Target, a zinc ribbon domain-containing protein from Bacteroidota: MEVSMEREQVDYILVYFSYLMTSDEALALRHCTSSEKLATMTEGDREKMTPIYLSKGWLTDEKDALDLLKDGIDRFYQNVAERIMAEHADKVFMNKCPKCGRLARTPKARQCGHCGNEWR

Starting binder, a 121-residue nanobody: EVQLVESGGGLVQAGGFLRLSCELRGSAKLSPLTAWFRQAPGKEREFVAGMSLLKLSAEFVKGRFTISRDNAKSTVYLQMSSLKPEDTAIYFCARFVIKRNKGTPKIEYYWGRGTQVTVSS

The two are predicted to dock like this:
């Protein structure tokens, strides 16, 4: 039985180990984050920036990439993280606090954001 | 035919909590992105929180609101805490897509009807 990863772990993997994504996964991820960034802009800025984002490949209309999103963004993130851990676990450094066992904020962090413990 | 149905609004005391729901129906279930917006009287609609990996949220609500999704129910949530009177607004969920119209790409928004949140002091 596969146990679903916690969202904190999913986000950590996708932020710090994105180089392990397939080409379609990387396109889909960038499309989502770019679309959200555009949504935060004023209408005028959004109109100006949308064609630029598309020309830079930060937005996509490629079917294979968009199909990865068909069940929603959270399912997509979960699927990518699960695939990375299934195929590349040896390349993923899960920087867990040696005192409390909780995941540190980044792979290079030397202090636990949960209990304050410091390590090298 | 494409419908976003918000619910969960109401009257609440300052410091209180609410969870807003947005049910995605029809083709909205296929939208890759959903976000929450709000509109207070006399103001323009403004972004509140999104679901991307960046977890963007507006500065005015950062740390107090959390967005999440239940794919089995095709529902997006906005968990609101530490509510303030200035949070009083109609809250909308939106899905958005990029469409090309005569070759020019634009973001198109599909809005729900909104749900009223009123925070009393």
């Amino acid at each position: 039985m596969e146990v679903s990863m916690e969202r904190e772990q999913v986000d950590y993997i996708l932020v710090y180990f994105s180089y392990l994504m397939t080409s379609d996964e990387a396109l889909a991820l960038r499309h989502c984050t770019s679309s959200e960034k555009l949504a935060t802009m004023t209408e005028g800025d959004r109109e100006k920036m949308t064609p630029i984002y598309l020309s830079k490949g930060w937005l996509t209309d490629e079917k294979d990439a968009l199909d990865l999103l068909k069940d929603g963004i959270d399912r997509f993130y979960q699927n990518v993280a699960e695939r990375i851990m299934a195929e590349h676990a040896d390349k993923v450094f899960m920087n867990k606090c040696p005192k409390c066992g909780r995941l540190a904020r980044t792979p290079k962090a030397r202090q636990c954001g949960h209990c304050g413990n410091e390590w090298r | 035919e494409v419908q976003l149905v918000e619910s969960g609004g109401g009257l609440v005391q300052a410091g209180g909590f609410l969870r807003l729901s947005c049910e995605l129906r029809g083709s909205a279930k296929l939208s890759p992105l959903t976000a929450w917006f709000r509109q207070a009287p006399g103001k323009e609609r403004e972004f509140v929180a999104g679901m991307s990996l960046l977890k963007l949220s507006a500065e005015f609500v950062k740390g107090r609101f959390t967005i999440s999704r239940d794919n089995a129910k095709s529902t997006v949530y906005l968990q609101m805490s530490s509510l303030k009177p200035e949070d009083t607004a109609i809250y909308f969920c939106a899905r958005f897509v990029i469409k090309r119209n005569k070759g020019t790409p634009k973001i198109e928004y599909y809005w729900g009807r909104g749900t009223q949140v009123t925070v009393s002091s």

The site was mostly helical. The binder's CDR2 met the target around T33, E36 and K37, while CDR1 touched target C32 and L69. CDR3 stretched from target H31, S35 and A39 toward R46, P51 and the loop carrying L59 and D61. Numbering is sequential along each chain and follows no antibody scheme.

All structures, and all judgments of whether binding rose or fell, were computed rather than measured. Each design was compared with the parent sequence, the best one up to that point.

## Design 1: P105→L

P105→L in CDR3 was predicted to harm binding. The proline had rested against target T50, P51 and L54, and the leucine variant could not be placed reliably. Leucine is also nonpolar, so the loss may reflect proline's compact shape or its restraint of the loop backbone.

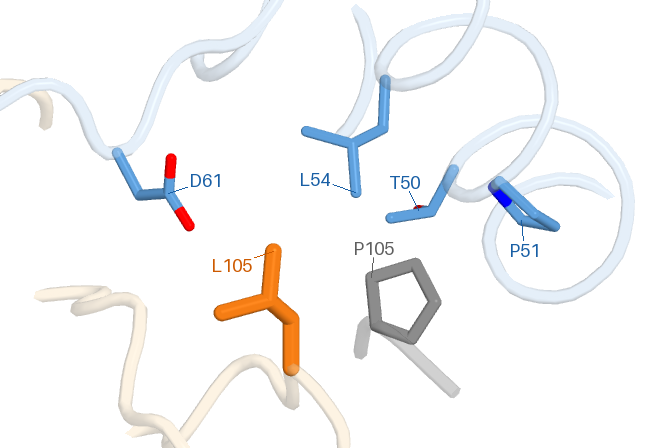
P105→L, laid onto the parent's pose near target T50, P51 and L54, with the old side chain gray, the new one orange and target residues blue. Only one of the repeated predictions is pictured each time, with dashes for its possible hydrogen bonds; only those that persist from model to model count as bonds in the text.

## Design 2: F96→R

For the F96→R variant, we expected much weaker binding than the parent's. This CDR3 phenylalanine had covered target S35, E36 and A39. Arginine could in principle pair with E36, but no dependable pose emerged. A flexible, charged chain was probably a poor replacement for a flat ring against this helix.

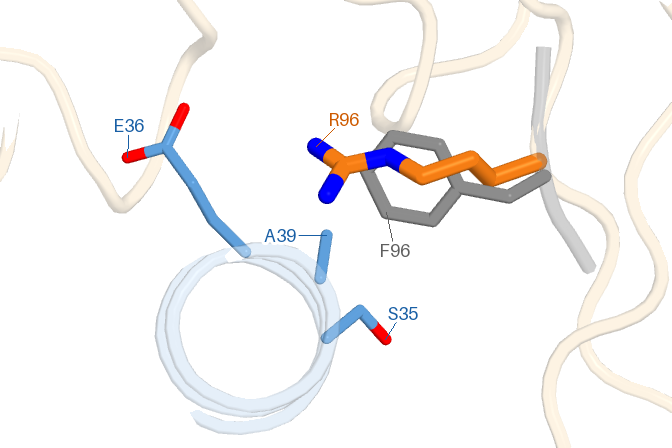
F96→R, laid onto the parent's pose beside target S35, E36 and A39.

## Design 3: Y109→V

Relative to the parent sequence, Y109→V probably bound far worse. The CDR3 tyrosine had touched target A39 and R46 and hydrogen-bonded to R46. The variant's placement was uncertain, but valine has neither the reach nor the hydroxyl of tyrosine, and either loss could have mattered.

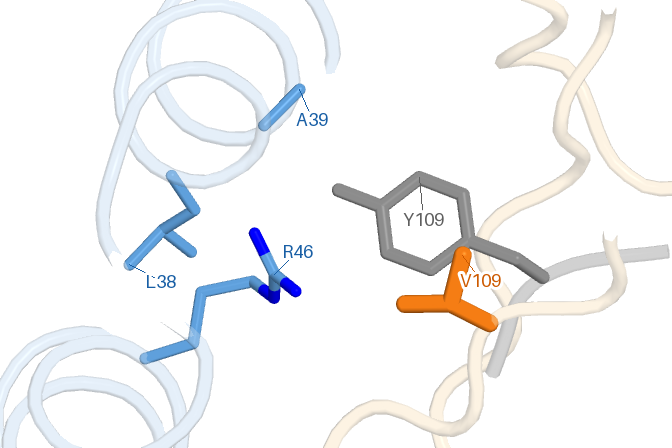
Y109→V near target L38, A39 and R46.

## Design 4: S52→A

By the model's reckoning, S52→A made a weaker binder than the parent. This CDR2 serine had sat against target T33 and E36, hydrogen-bonding to E36 through both backbone and side chain. The alanine variant had no reliable pose. Since alanine is serine without the hydroxyl, the side-chain bond seemed worth having.

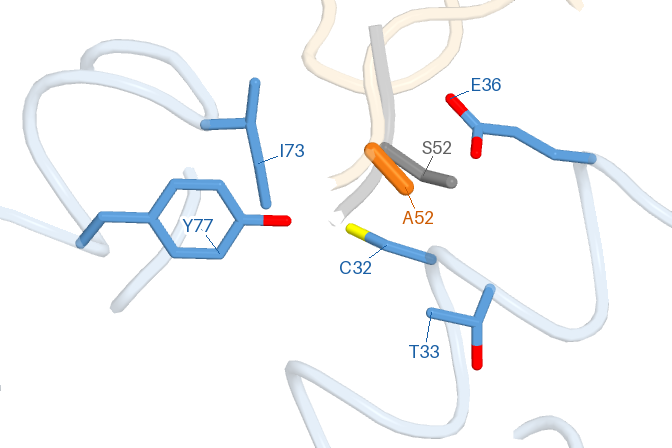
S52→A beside target C32, T33 and E36.

## Design 5: L56→T

The predicted outcome of L56→T was a loss of affinity. The CDR2 leucine had lain along target E36 and K37, whose side chains offer nonpolar stems beneath their charged tips. The variant's position was unresolved, though the shorter, more polar threonine may have covered those stems less well.

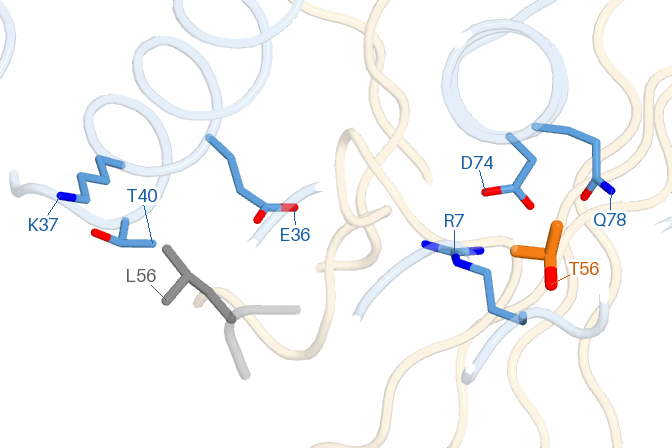
L56→T, laid onto the parent's pose near target E36, K37 and T40.

## Design 6: P32→I

In the calculations, P32→I was very harmful to binding. This CDR1 proline had touched target L69. Isoleucine would seem a natural partner for leucine, yet the complex could not be modelled with confidence. The old contact alone did not explain so large a loss, and proline may also have been shaping the loop.

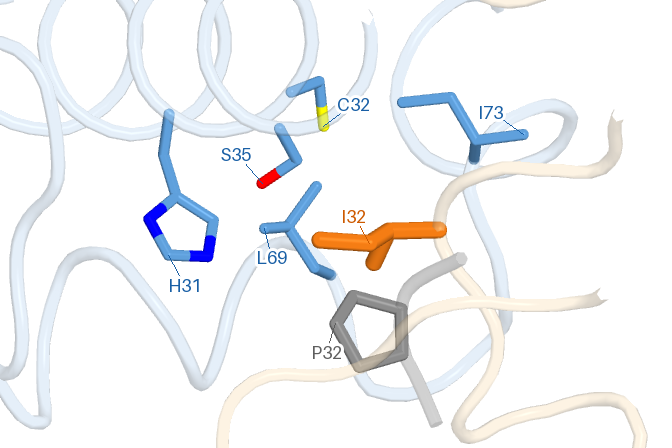
P32→I near target C32, L69 and I73.

## Design 7: L33→W

We expected the L33→W variant to bind much more weakly than the parent sequence. The CDR1 leucine had made a nonpolar contact with target C32. No trustworthy pose was found with tryptophan, whose double ring may have been too large for the space.

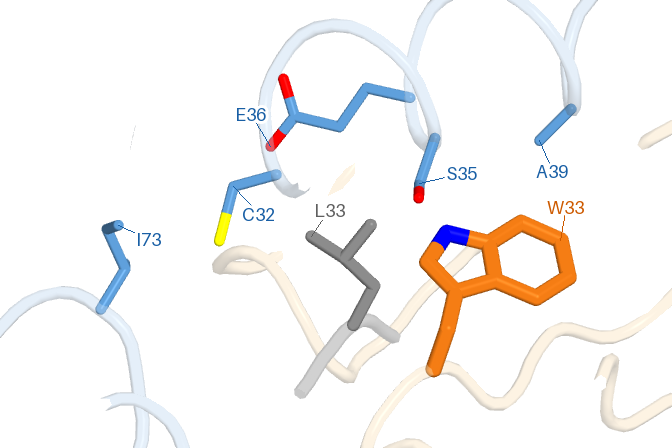
L33→W near target C32, S35 and E36.

## Design 8: L33→Q, S52→V, P105→T

Compared with the parent, the combination of L33→Q, S52→V and P105→T probably bound far worse. It put polar groups where the binder had met target C32 and the patch around P51, and removed the hydroxyl bonded to target E36. Any of these could have hurt, and the design, which lacked a reliable pose, could not separate them.

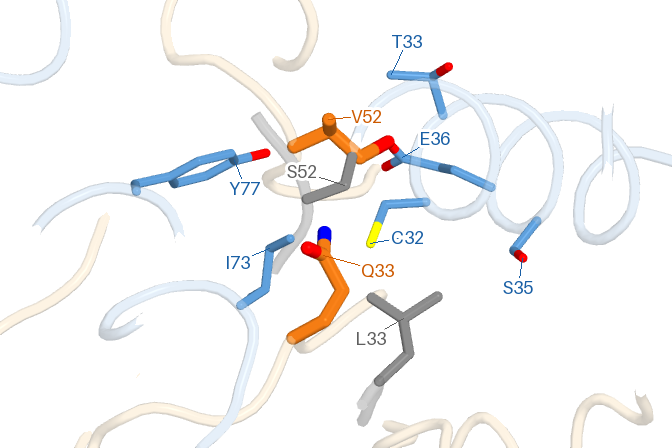
S52→V and L33→Q near target C32, T33 and E36.

## Design 9: L56→I

The model rated the L56→I variant a weaker binder than the parent. Isoleucine kept the size and nonpolar character of the leucine that had met target E36 and K37, but the variant's placement was uncertain. Like threonine, it branches right next to the backbone, so both results suggested that leucine's shape mattered here.

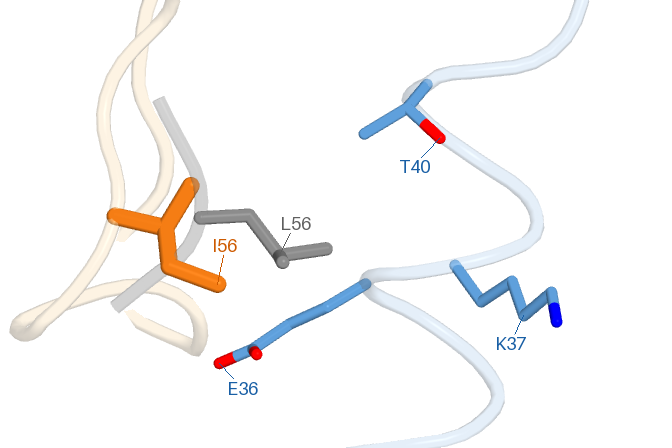
L56→I beside target E36, K37 and T40.

## Design 10: G50→R

For G50→R, the prediction was a large loss of affinity. This CDR2 glycine had only grazed target E36. Arginine offered an opposite charge, but no convincing complex formed in the model. There may have been little room for a long side chain where there had been none.

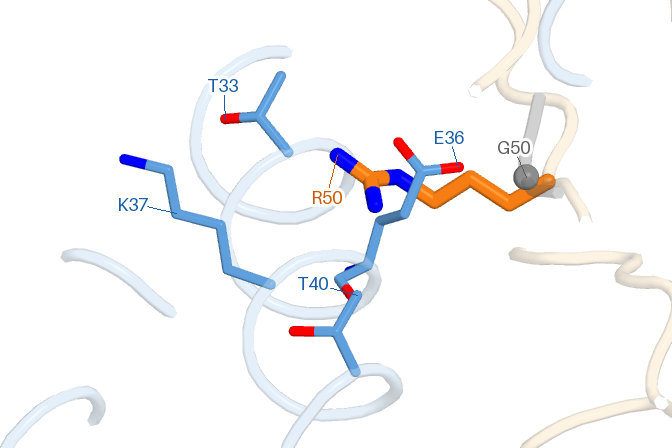
G50→R, laid onto the parent's pose near target T33, E36 and K37.

## Design 11: L33→F, P105→L, Y109→E

Together, L33→F, P105→L and Y109→E were predicted to be very harmful to binding. The original residues had met target C32, the P51 patch and R46, respectively, and the variant could not be positioned reliably. P105→L had already been unfavorable alone, but each substitution's share was unknown. Any attraction between the glutamate and target R46 did not rescue the design.

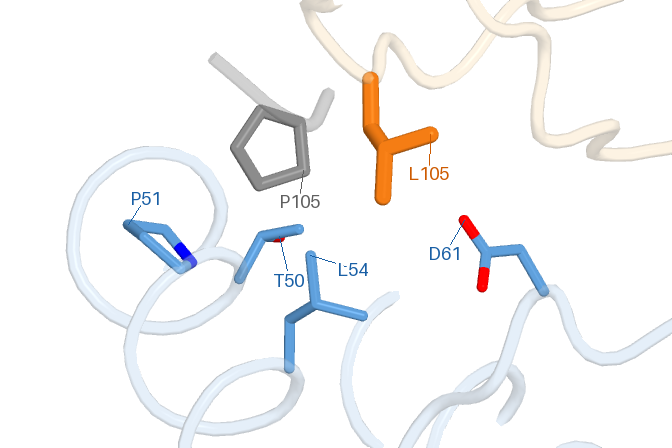
P105→L from this design, laid onto the parent's pose near target T50, P51 and L54.

## Design 12: S52→T

For the S52→T variant, we expected stronger binding than the parent's. Threonine kept serine's hydrogen bonds to target E36 and its contact with T33, and also reached target C32 and I73. Binder L53 lost contact with target L29. Read alongside S52→A, this suggested that the hydroxyl held E36 while the added methyl filled nearby nonpolar space. This design became the parent sequence.

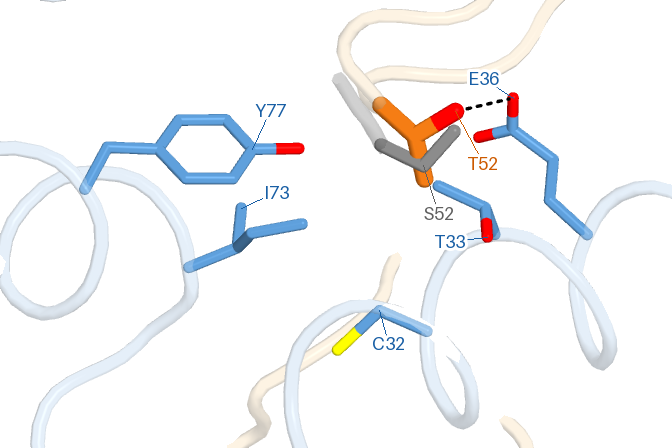
S52→T among target C32, T33, E36 and I73.

## Design 13: M51→E, K55→Y, F96→Y

Relative to the new parent, the design with M51→E, K55→Y and F96→Y probably bound far better. In CDR3, Y96 touched and hydrogen-bonded to target H31 and S35, where phenylalanine had lain over S35, E36 and A39. In CDR2, E51 kept methionine's backbone hydrogen bond to target E36. Position 55 had no steady contact before or after, as the starting design's salt bridge from K55 to target D11 was no longer stable in the parent.

The pose also shifted. Binder L33, F37 and R69 gained contacts with target G72, A39 and D71, respectively, while binder T52 left target T33 and binder L53 left target D11 and L14. A ring bearing a hydroxyl at 96 was a plausible contributor, but no substitution was tested alone. All three were carried forward.

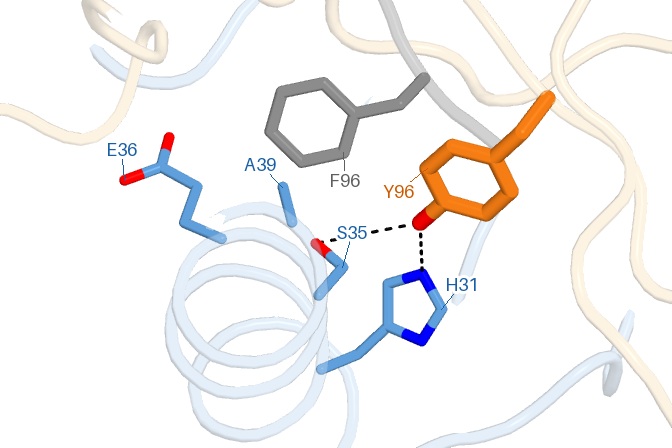
F96→Y beside target H31, S35, E36 and A39.

## Design 14: P32→E, T52→N, Y109→T

As modelled, P32→E, T52→N and Y109→T together made a much weaker binder than the parent. The nanobody adopted a different pose. E32 touched target L66 in place of L69, and N52 gave up the bonds to target E36 for a backbone hydrogen bond to H31 and contact with L66. T109 had no steady partner, whereas tyrosine had met target R46. Losing the hold on E36 may have mattered, but the effects were inseparable, and the parent was kept.

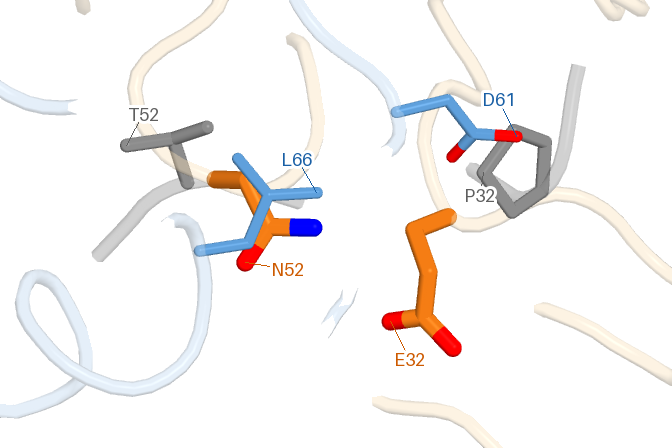
T52→N and P32→E, with the old binder laid onto the new pose, near target D61 and L66.

## Design 15: E51→K, I107→L, Y109→I

The predicted result of E51→K, I107→L and Y109→I was a large loss of affinity. K51 lost the backbone bond to target E36, touched I73 and formed a salt bridge with D74, but sat close to the like charge of target R7. In CDR3, L107 kept target L38 and R46, adding S35 and a backbone hydrogen bond to R46. I109 met target A39 as well as R46.

The pose shifted, bringing binder Y55 against target L14 and Y77 and binder Y96 against target E36, while binder L33, F47 and R69 lost contacts. Repulsion from R7 may have contributed, though no single cause was isolated. The new contacts did not translate into a better prediction, and the parent stayed.

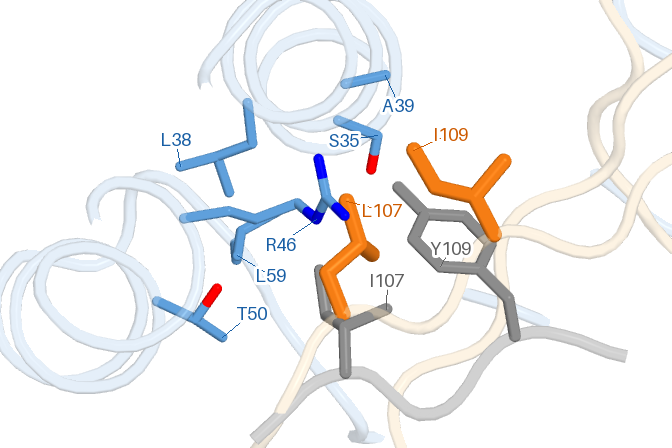
I107→L and Y109→I near target S35, L38, A39 and R46.

## Design 16: L54→S

For binding to the target, L54→S was predicted to be beneficial. The CDR2 leucine had only brushed target T33, and serine had no steady contact. Nearby, binder T52 regained target T33, and binder L53 gained contact and a backbone hydrogen bond with target E36, while binder L33 lost target C32. A small polar residue may have let the loop settle closer to the helix, so the gain appeared indirect. The substitution was kept.

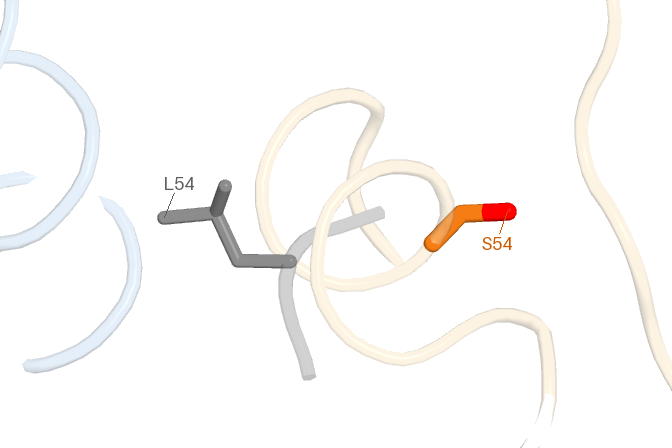
L54→S, with the old binder laid onto the new pose and no target residue close enough to be drawn.

## Final design

The best design overall was design 16: EVQLVESGGGLVQAGGFLRLSCELRGSAKLSPLTAWFRQAPGKEREFVAGETLSYLSAEFVKGRFTISRDNAKSTVYLQMSSLKPEDTAIYFCARYVIKRNKGTPKIEYYWGRGTQVTVSS

It carried M51→E, S52→T, L54→S, K55→Y and F96→Y. It was predicted to bind far better than the starting nanobody, with a confidently modelled interface.

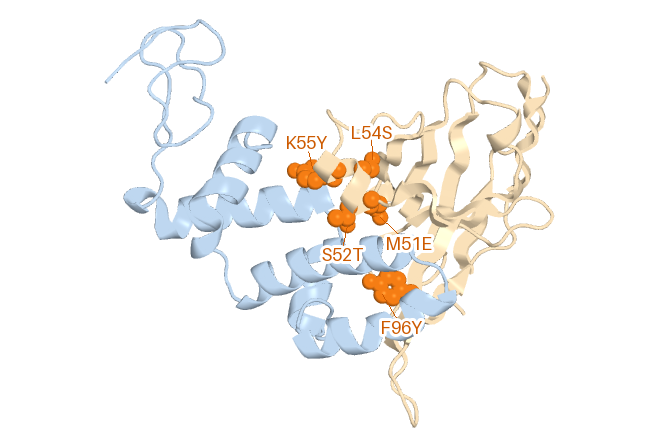
The whole final complex, with the target pale blue, the binder pale orange and the side chains that differ from the start as orange spheres.

## What the predictions favor

The predictions favored a close fit to the target helix spanning H31 to T40. In the final model, target E36 was held by the backbone of binder residues 51 to 53 and by the hydroxyl of T52. Position 52 did best with a small hydroxyl-bearing side chain, and 54 preferred serine to leucine. Binder Y96 hydrogen-bonded to target H31 and S35, while Y55 ended up bonded to target R7 and nestled against I73, D74 and Y77. Both tyrosines and E51 were supported only as a group.

Around this core, the models favored keeping the binder's prolines at 32 and 105, against target L69 and P51, its leucines at 33 and 56, and tyrosine at 109 against target R46. Binder I98 and I107 supplied further nonpolar contact, and R100 paired with target D61, though none was tested alone.

The predictions argued against arginine at binder positions 50 and 96, despite the nearby acidic E36 of the target. They also disfavored tryptophan at 33, threonine or isoleucine at 56, and removal of the hydroxyl at 52 or the ring at 109.